Mutational analysis of an antibody Fv designed against a MarR family regulator

The target was a MarR family EPS-associated transcriptional regulator from Nitrosomonadales.

Target sequence: MKKPLKSIDLDLHFRILHLLEDNPDISQREIARKLGISLGGVNYCLKALIDVGHIKIHNFNENPKKIGYLYLLTPKGISEKVKLTSGFLKRKMTEYHALRKEIDSLQSRLKV

Starting Fv, with heavy (HC) and light (LC) chains each numbered sequentially: VH: QVQLQQSGPELVRPGASVKMSCKASGYTFTSYLMHWVKQRPGQALEWIGMISPRLGATTLNQKFRGKATLNVDKSSNTAYMQLSSLTSEDSAVYYCARLTSRRAYWGQGTTLTVSS VL: DIQMTQSPASLSASVGETVTITCRASENIYIVVTWYQQKQGKSPQLLVYNAKILAEGVPSRFSGSGSGTQFSLKINSLQPEDFGGYFCQHNYDISMTFGGGTKLEVK

A model of the two together, with the target as the first chain:
């Protein structure tokens, strides 16, 4: 069954893909901090991205007592991030213009 | 400013070991992988391996297993590489680097000369 | 390991000329190719990432292209500061491989 897609989910998926592209060793706690969401929310999104094949876990260890793992973008994930970029920018520009309009209105009231 | 400051040149005898360092500043040390790269004079770059400072986990290029050992000290934001059983083939410049698909930060290099 | 075969190994050109350097990957690495410039005695400097995106501060006379297994770096209208070493690299997976390098010399 195909999972439903939401605009909030798409923006969050884009932001996680963007962070992982820049830093595959980023921790879930650091993702949560940078995005301002819960650790559980990060975990859920990472699992969803793995399930749809946009990221994979790569395990590594030269020492069996120190196991490493990375979240790597797959080719499908890289392509998806590129596709999501324009939609993400459009939504953020809309938010920016709305906020700017509110600020301008409040500032004009202070002049009187 | 991301900076990777490597230890100074080393002149060592064959059969010895050497430990070189890479001190990171300008970013959260535990948030990024650290890579090590070898370059012999006039030759291509060779990837030695990488370490996660967060996890202490490493992976090495097969050519360097038994030759190179990677470690970190989180408290000093410093990565270390030890090379053992040195031969003249180990004479090279060694770089630490913070490499991702979108960004690259390289240390200035440590020159190792193995001479009898 | 994914191998990167770079050509040519050396190249002579004059200021104002256009040159092209190529890399071939031994398997499909999509667009995950990085190009570096390295001046003699210096550490590498990032030029291009994801096959075609210029790093910050890189002049527009540099361009990257390719996908899959074939990649190119093109330098239009060479400037005196462009002479030096060039190499490609993949970081498609956890291991890395560098191309053999191209030495760009003034004719």
């Amino acid at each position: 069954m195909k999972k439903p897609l939401k605009s909030i989910d798409l923006d969050l998926h884009f932001r996680i893909l963007h962070l992982l592209e820049d830093n595959p060793d980023i921790s879930q706690r650091e993702i949560a901090r940078k995005l301002g969401i819960s650790l559980g929310g990060v975990n859920y999104c990472l699992k969803a991205l793995i399930d749809v094949g946009h990221i994979k876990i790569h395990n590594f260890n030269e020492n069996p007592k120190k196991i490493g793992y990375l979240y790597l973008l797959t080719p499908k994930g890289i392509s998806e991030k590129v596709k999501l970029t324009s939609g993400f920018l459009k939504r953020k520009m809309t938010e920016y213009h709305a906020l700017r309009k509110e600020i301008d209105s409040l500032q004009s009231r202070l002049k009187v | 400013q991301v900076q990777l400051q490597q230890s100074g040149p080393e002149l060592v005898r064959p059969g010895a070991s050497v430990k070189m360092s890479c001190k990171a500043s300008g970013y959260t040390f535990t948030s990024y992988l650290m890579h090590w790269v070898k370059q012999r004079p006039g030759q291509a770059l060779e990837w030695i391996g990488m370490i996660s400072p967060r996890l202490g986990a490493t992976t090495l290029n097969q050519k360097f297993r038994g030759k190179a050992t990677l470690n970190v000290d989180k408290s000093s934001n410093t990565a270390y590489m030890q090379l053992s059983s040195l031969t003249s083939e180990d004479s090279a410049v060694y770089y630490c680097a913070r490499l991702t698909s979108r960004r690259a930060y390289w240390g200035q290099g440590t020159t190792l000369t193995v001479s009898s | 390991d994914i191998q990167m075969t770079q050509s040519p190994a050396s190249l002579s050109a004059s200021v104002g000329e256009t040159v092209t350097i190529t890399c071939r990957a031994s398997e499909n690495i999509y667009i995950v190719v990085t190009w570096y410039q390295q001046k003699q005695g210096k550490s590498p400097q990032l030029l291009v990432y994801n096959a075609k995106i210029l790093a910050e501060g890189v002049p527009s006379r540099f361009s990257g292209s390719g996908s899959g297994t074939q990649f190119s770096l093109k330098i239009n209208s060479l400037q005196p500061e462009d002479f030096g070493g060039y190499f490609c690299q993949h970081n498609y997976d956890i291991s890395m491989t560098f191309g053999g390098g191209t030495k760009l010399e003034v004719k």

Nothing was measured in the laboratory; all structures and effects on binding were computed predictions.

The first variant carried asparagine in place of HC Arg102, in CDR-H3, and its predicted effect on binding was essentially null. The arginine had formed salt bridges with target Glu21 and Asp22 and a hydrogen bond to His18, whereas the short, neutral asparagine only grazed Asp22. Those charge pairs apparently contributed little net benefit. The starting design was retained.

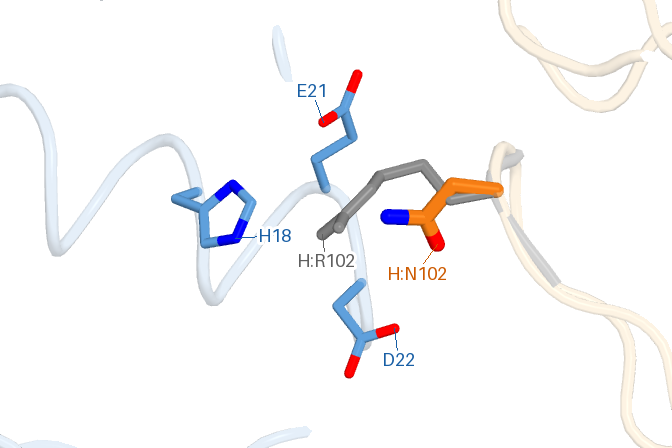
Asparagine in place of HC Arg102 near target His18, Glu21 and Asp22, with the old side chain gray, the new one orange and target residues blue. Throughout, dashed lines are the polar contacts of just the one model drawn; the description keeps to bonds found in a majority of the models.

The next variant combined histidine in place of HC Leu33, tyrosine in place of HC Arg54, valine in place of HC Thr58 and lysine in place of LC Asn50, and amounted to a large predicted downgrade. HC Leu33 had rested against target Asp25 and Leu70, HC Arg54 had paired with Asp25, and the HC Thr58 backbone and LC Asn50 had hydrogen-bonded to target Glu62 and Glu21, respectively. The variant could not be placed reliably on the target, so the loss could not be traced to one mutation.

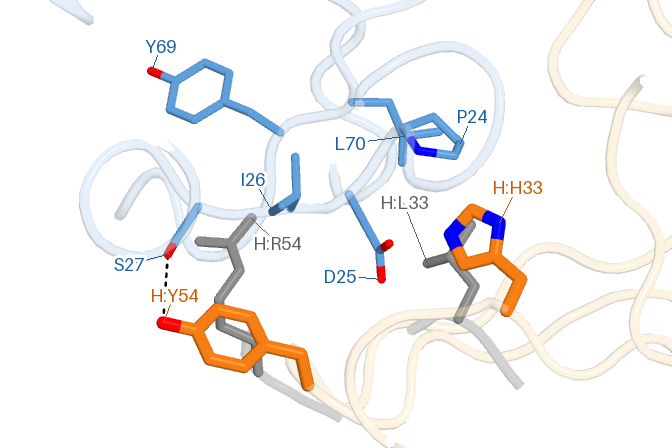
Histidine in place of HC Leu33 and tyrosine in place of HC Arg54, near target Asp25, Ser27 and Leu70.

Against the best design so far, glutamine in place of HC Tyr32, tyrosine in place of HC Met50, glycine in place of HC Ser52 and histidine in place of LC Tyr30 were together predicted to leave binding about unchanged. The glutamine hydrogen-bonded to target Asn23 and the Asp22 backbone, and the new tyrosine kept the Phe60 contact while reaching His58 and Leu70. The glycine gave up a hydrogen bond to target Asp25, and the histidine stayed against Pro75. Gains and losses may have cancelled, and none of the mutations was kept.

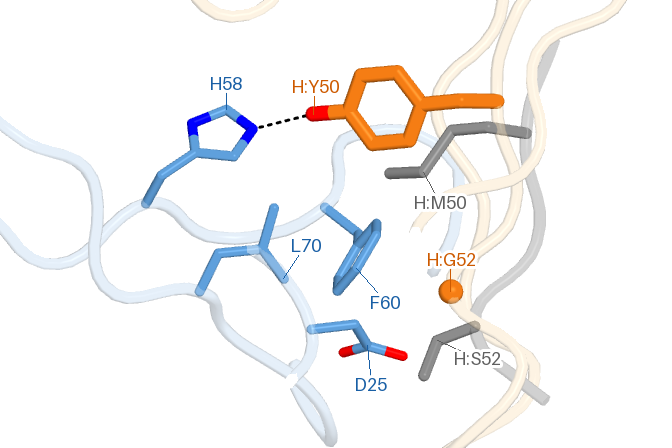
Tyrosine in place of HC Met50 and glycine in place of HC Ser52, near target Asp25, His58, Phe60 and Leu70.

Methionine in place of LC Val32, in CDR-L1, had a favorable predicted effect on binding. Valine had packed against target Ile78 alone, while methionine covered Pro75 as well. Elsewhere, LC Tyr30 gained contact with target Ser79, HC Leu55 with Phe60 and HC Thr59 with His58. A longer, flexible nonpolar side chain probably fitted this hydrophobic helix surface more closely. The mutation was carried forward.

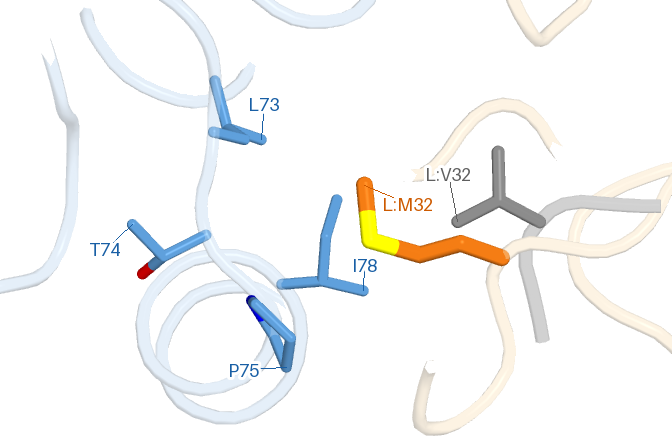
Methionine in place of LC Val32, beside target Leu73, Thr74, Pro75 and Ile78.

Isoleucine in place of LC Asn91, in CDR-L3, was a downgrade to modelled binding. Neither residue made a lasting contact with the target, and although contacts around CDR-H2 were rearranged, they offered no clear explanation. The asparagine was retained.

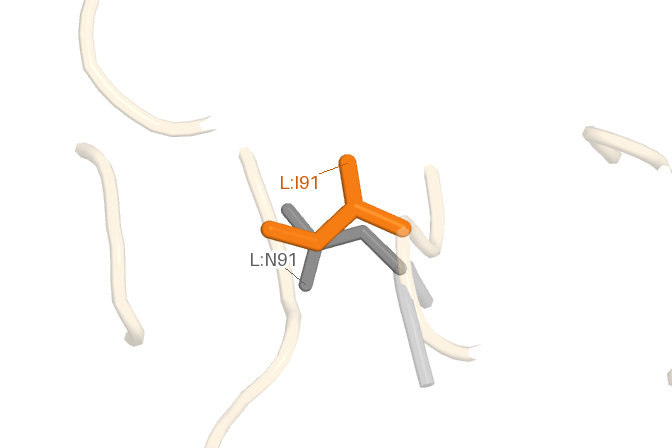
Isoleucine in place of LC Asn91, with no target residue near enough to be shown.

A CDR-H2 variant with asparagine in place of HC Ser52, isoleucine in place of HC Leu55, alanine in place of HC Gly56 and glutamate in place of HC Thr59 was predicted to be a much poorer binder than the best design so far. The asparagine preserved contacts with target Asp25 and Phe60, the isoleucine added Ile67 and Gly68, the alanine brushed Glu62, and the glutamate added hydrogen bonds to Asn61. However, HC Arg54 lost its hold on the target Asp25 backbone and Ser27. The contacts did not readily explain so large a decline, and the variant was dropped.

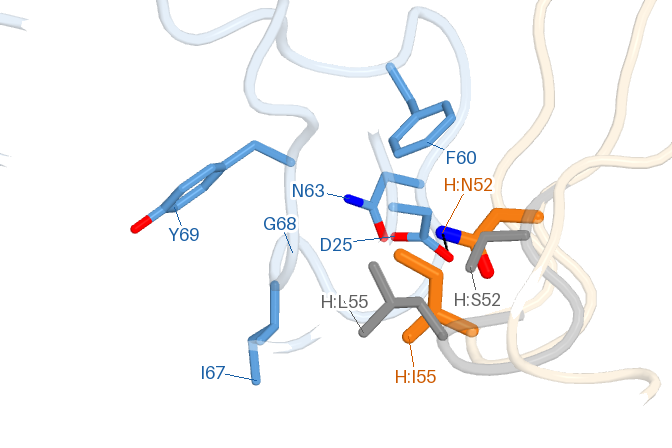
Isoleucine in place of HC Leu55 and asparagine in place of HC Ser52, near target Asp25, Phe60, Ile67 and Gly68.

Phenylalanine in place of HC Leu33, lysine in place of HC Arg54, aspartate in place of LC Tyr30 and isoleucine in place of LC Tyr92 had a strongly unfavorable joint effect on predicted binding. The phenylalanine added contact with target Pro24, the lysine kept the Asp25 salt bridge, and the isoleucine reached Ile78 as well as Pro75. The aspartate, though, scarcely met target Pro75, Ile78 and Ser79, which LC Tyr30 had covered. A small charged group on this largely nonpolar patch was a plausible cause, but it was not tested alone.

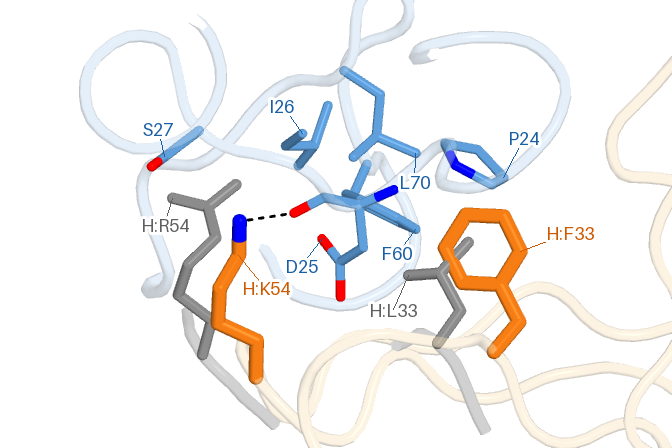
Phenylalanine in place of HC Leu33 and lysine in place of HC Arg54, near target Pro24, Asp25 and Leu70.

Tyrosine in place of HC Leu33, phenylalanine in place of HC Arg54, arginine in place of HC Thr59 and leucine in place of LC Tyr92 represented a severe downgrade to computed binding. The replaced side chains had engaged target Asp25, Ser27, His58, Leu70 and Pro75, including the salt bridge from HC Arg54 to Asp25. No dependable bound arrangement emerged, leaving the new contacts and the role of each mutation unknown.

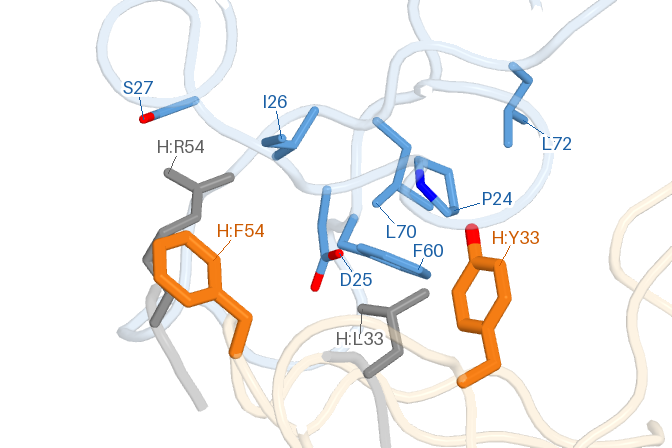
Tyrosine in place of HC Leu33 and phenylalanine in place of HC Arg54, near target Asp25, Ser27, Phe60 and Leu70.

Relative to the best design so far, isoleucine in place of HC Leu33, histidine in place of HC Arg54, asparagine in place of HC Leu55 and threonine in place of HC Ser101 were predicted to give a poorer binder. The isoleucine gained contact with target Phe60, while the asparagine traded Phe60 for a hydrogen bond to the Ile67 backbone. The histidine hardly reached target Asp25, and the threonine touched Glu21 without the serine's hydrogen bond. These polar losses may have outweighed the gains. The best design still carried only LC Met32.

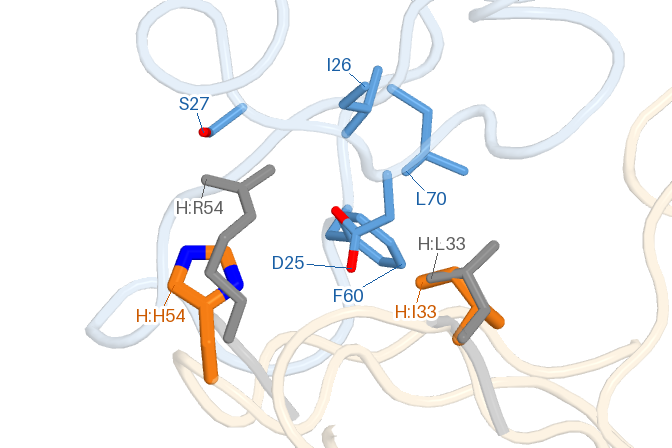
Isoleucine in place of HC Leu33 and histidine in place of HC Arg54, near target Asp25, Phe60 and Leu70.

Aspartate in place of HC Ser31, tyrosine in place of HC Leu33, arginine in place of HC Leu99 and isoleucine in place of LC Asn91 had a favorable joint effect on predicted binding. In CDR-H1, where the serine backbone had bonded to target Asn23, HC Asp31 hydrogen-bonded to Ser27 and formed a salt bridge with Arg29, although it also lay near the like charge of Glu30. HC Tyr33 kept the leucine's contacts with target Asp25 and Leu70, added Phe60 and Tyr69, and hydrogen-bonded to the Tyr69 backbone.

The other two positions had made no stable contact before. HC Arg99, in CDR-H3, now formed a salt bridge with target Asp25, and both it and LC Ile91 lay against Pro24. Target Asp25 also gained a hydrogen bond from HC His35 while losing those from HC Ser52 and HC Arg54. No single mutation could be credited, and the earlier appearance of HC Tyr33 and LC Ile91 in poorer variants suggested that context mattered. All four were carried forward.

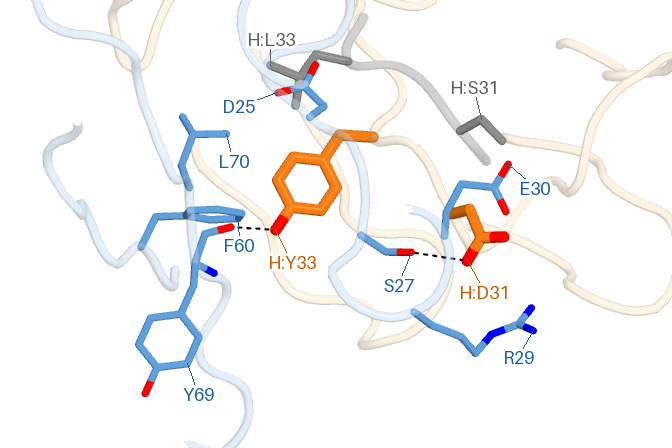
Tyrosine in place of HC Leu33 and aspartate in place of HC Ser31, near target Asp25, Ser27, Arg29, Phe60 and Tyr69.

Tyrosine in place of HC Asp31, isoleucine in place of HC Tyr33, asparagine in place of HC Arg99 and glutamine in place of LC Asn50 amounted to a predicted downgrade. The Fv shifted, and the new tyrosine lay against target Asn23, Glu30 and Lys34 instead of Ser27 and Arg29. The isoleucine retained only target Leu70 and the asparagine made no lasting contact, while the glutamine kept the hydrogen bond to Glu21. A weaker grip around target Asp25 probably contributed, and the variant was not kept.

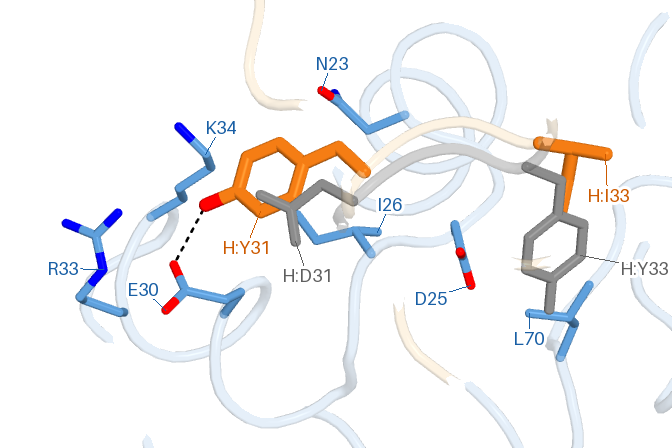
Tyrosine in place of HC Asp31 and isoleucine in place of HC Tyr33, near target Asn23, Glu30, Lys34 and Leu70, with the previous binder superimposed on the new pose.

Tryptophan in place of HC Arg98, in CDR-H3, was predicted to leave a much poorer binder than the best design so far. The arginine had hydrogen-bonded to target Asn23, and with tryptophan the complex could not be modelled with confidence. Besides removing that bond, the bulky ring may have disturbed the loop that presented HC Arg99.

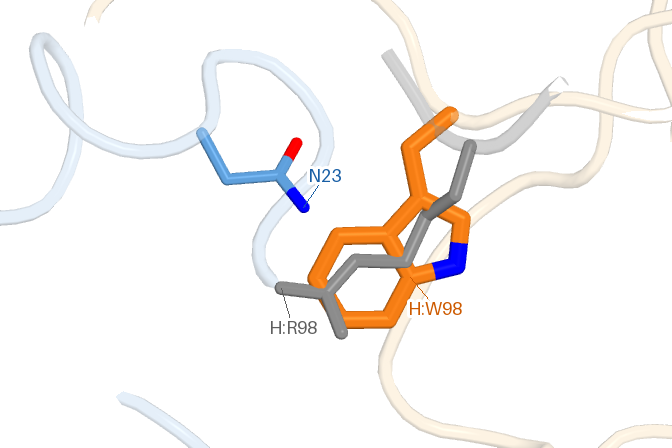
Tryptophan in place of HC Arg98, beside target Asn23.

For tryptophan in place of LC Tyr30, the predicted effect on binding was about null. The larger ring still covered target Pro75 and Ile78, though no longer Ser79, which suggested that this patch could accept another aromatic residue. Elsewhere, the salt bridge between HC Asp31 and target Arg29 disappeared without an evident net cost. The tyrosine was retained.

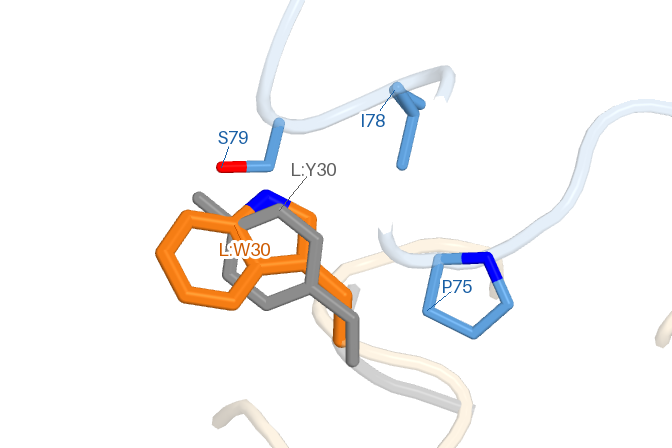
Tryptophan in place of LC Tyr30, beside target Pro75, Ile78 and Ser79.

Threonine in place of HC Tyr33 was a large downgrade to modelled binding. Threonine still touched target Asp25 and Leu70, but lost Phe60 and Tyr69, including the backbone hydrogen bond. HC Asp31 also parted from target Ser27. This single mutation supported a major role for the tyrosine, probably because its long, hydroxyl-tipped ring spanned a distance that threonine could not.

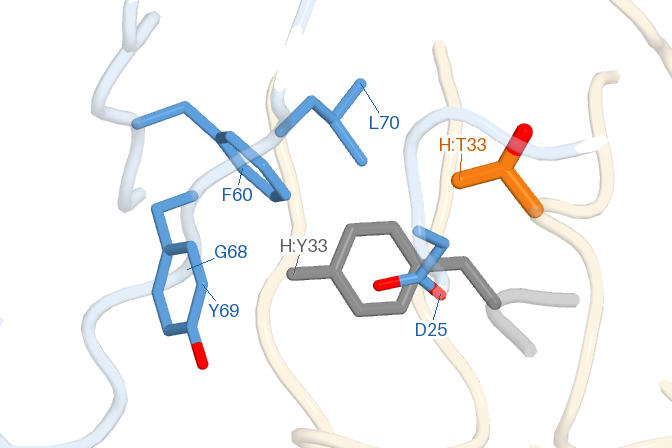
Threonine in place of HC Tyr33, near target Asp25, Phe60, Tyr69 and Leu70.

Compared with the best design so far, histidine in place of HC Arg99 was predicted to give a far poorer binder. The salt bridge with target Asp25 and the packing against Pro24 vanished from this position, the Fv moved, and HC Asp31 lost target Ser27. Histidine, being shorter and mostly uncharged, presumably lacked both the reach and the charge to anchor the target aspartate.

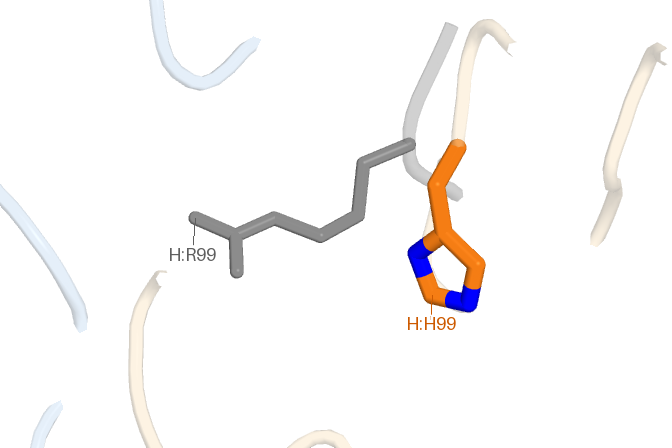
Histidine in place of HC Arg99, with the previous binder superimposed on the new pose and no target residue near enough to be shown.

Tyrosine in place of HC Ala57, in CDR-H2, had an unfavorable predicted effect on binding. It kept the alanine's contacts with target Phe60, Lys66 and Ile67 and added Gly68, but HC Tyr33 no longer packed against target Tyr69. The added bulk may have disturbed that more valuable neighboring contact, and the alanine was retained.

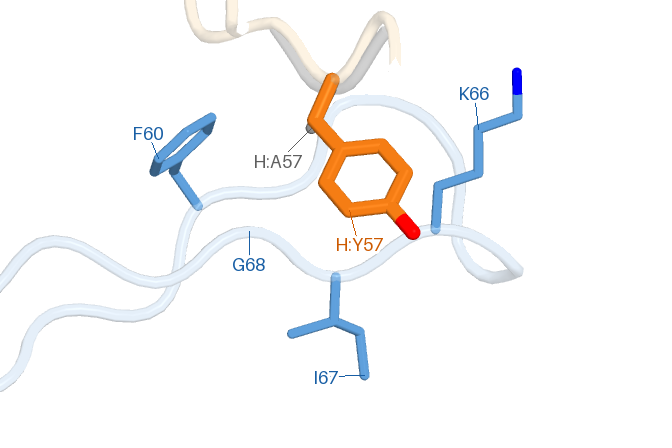
Tyrosine in place of HC Ala57, beside target Phe60, Lys66, Ile67 and Gly68.

Phenylalanine in place of LC Tyr30 was a roughly neutral mutation for predicted binding. It covered target Pro75, Ile78 and Ser79 just as tyrosine had, implying that the ring did the work and the hydroxyl was dispensable. It was not adopted.

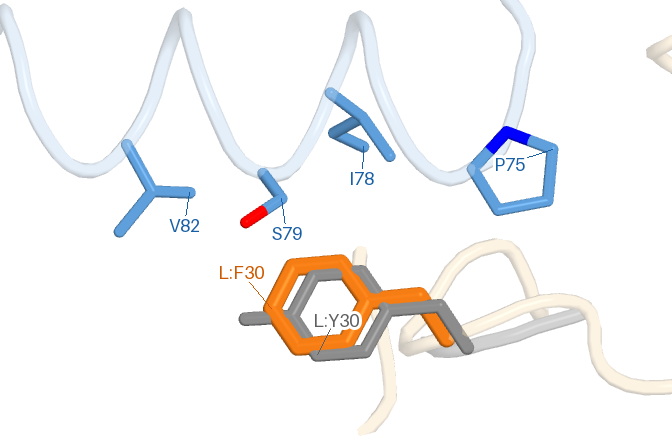
Phenylalanine in place of LC Tyr30, near target Pro75, Ile78, Ser79 and Val82.

Aspartate in place of HC Tyr32, in CDR-H1, was predicted to leave a much poorer binder than the best design so far. The tyrosine had lain against target Asn23, Ile26 and Glu30, whereas the aspartate touched only Pro24. The Fv shifted, and HC Asp31 lost its bonds to target Ser27. Lost packing and a second negative charge near target Glu30 were likely causes. Glutamine had been tolerated here earlier, but among other mutations and when the tyrosine contacted only target Asn23.

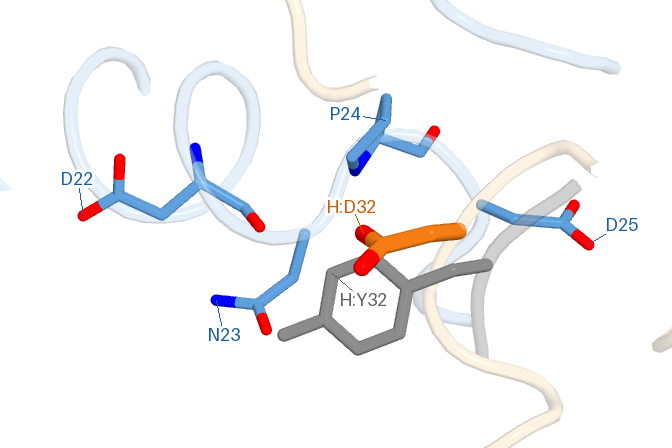
Aspartate in place of HC Tyr32, near target Asp22, Asn23, Pro24 and Asp25, with the previous binder superimposed on the new pose.

The best design overall differed from the start by HC Asp31, HC Tyr33, HC Arg99, LC Met32 and LC Ile91. It was predicted to bind far better than the starting Fv, and its interface was modelled with confidence.

Final sequence: VH: QVQLQQSGPELVRPGASVKMSCKASGYTFTDYYMHWVKQRPGQALEWIGMISPRLGATTLNQKFRGKATLNVDKSSNTAYMQLSSLTSEDSAVYYCARRTSRRAYWGQGTTLTVSS VL: DIQMTQSPASLSASVGETVTITCRASENIYIMVTWYQQKQGKSPQLLVYNAKILAEGVPSRFSGSGSGTQFSLKINSLQPEDFGGYFCQHIYDISMTFGGGTKLEVK

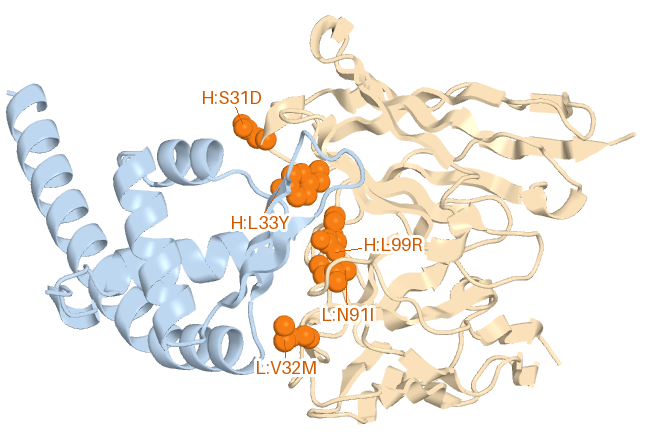
The whole final complex, with the target pale blue, the binder pale orange and side chains that differ from the start shown as orange spheres.

Taken together, the predictions favored a binder centered on the target loop from Asn23 to Ser27. Single mutations gave the clearest support for a long, positive side chain at HC 99 to pair with target Asp25, a tyrosine at HC 33 to reach Phe60 and the Tyr69 backbone, an aromatic ring at HC 32 against Ile26 and Glu30, and arginine at HC 98 beside Asn23. HC Asp31 and LC Ile91 belonged to this arrangement, although their separate value in it was not established. On the target patch around Pro75 and Ile78, the predictions favored a flexible nonpolar residue at LC 32 and an aromatic one at LC 30, where tyrosine, phenylalanine and tryptophan served about equally.

The predictions disfavored a short side chain at HC 33, loss of the charge at HC 99, an acidic residue at HC 32, and bulky rings at HC 57 or HC 98. Aspartate at LC 30 and replacements of HC Arg54 were also suspect, though they were seen only in combinations. Additional contacts did not by themselves improve predicted binding, and in the later variants every mutation set that shifted the Fv and broke its bonds to target Ser27 was unfavorable.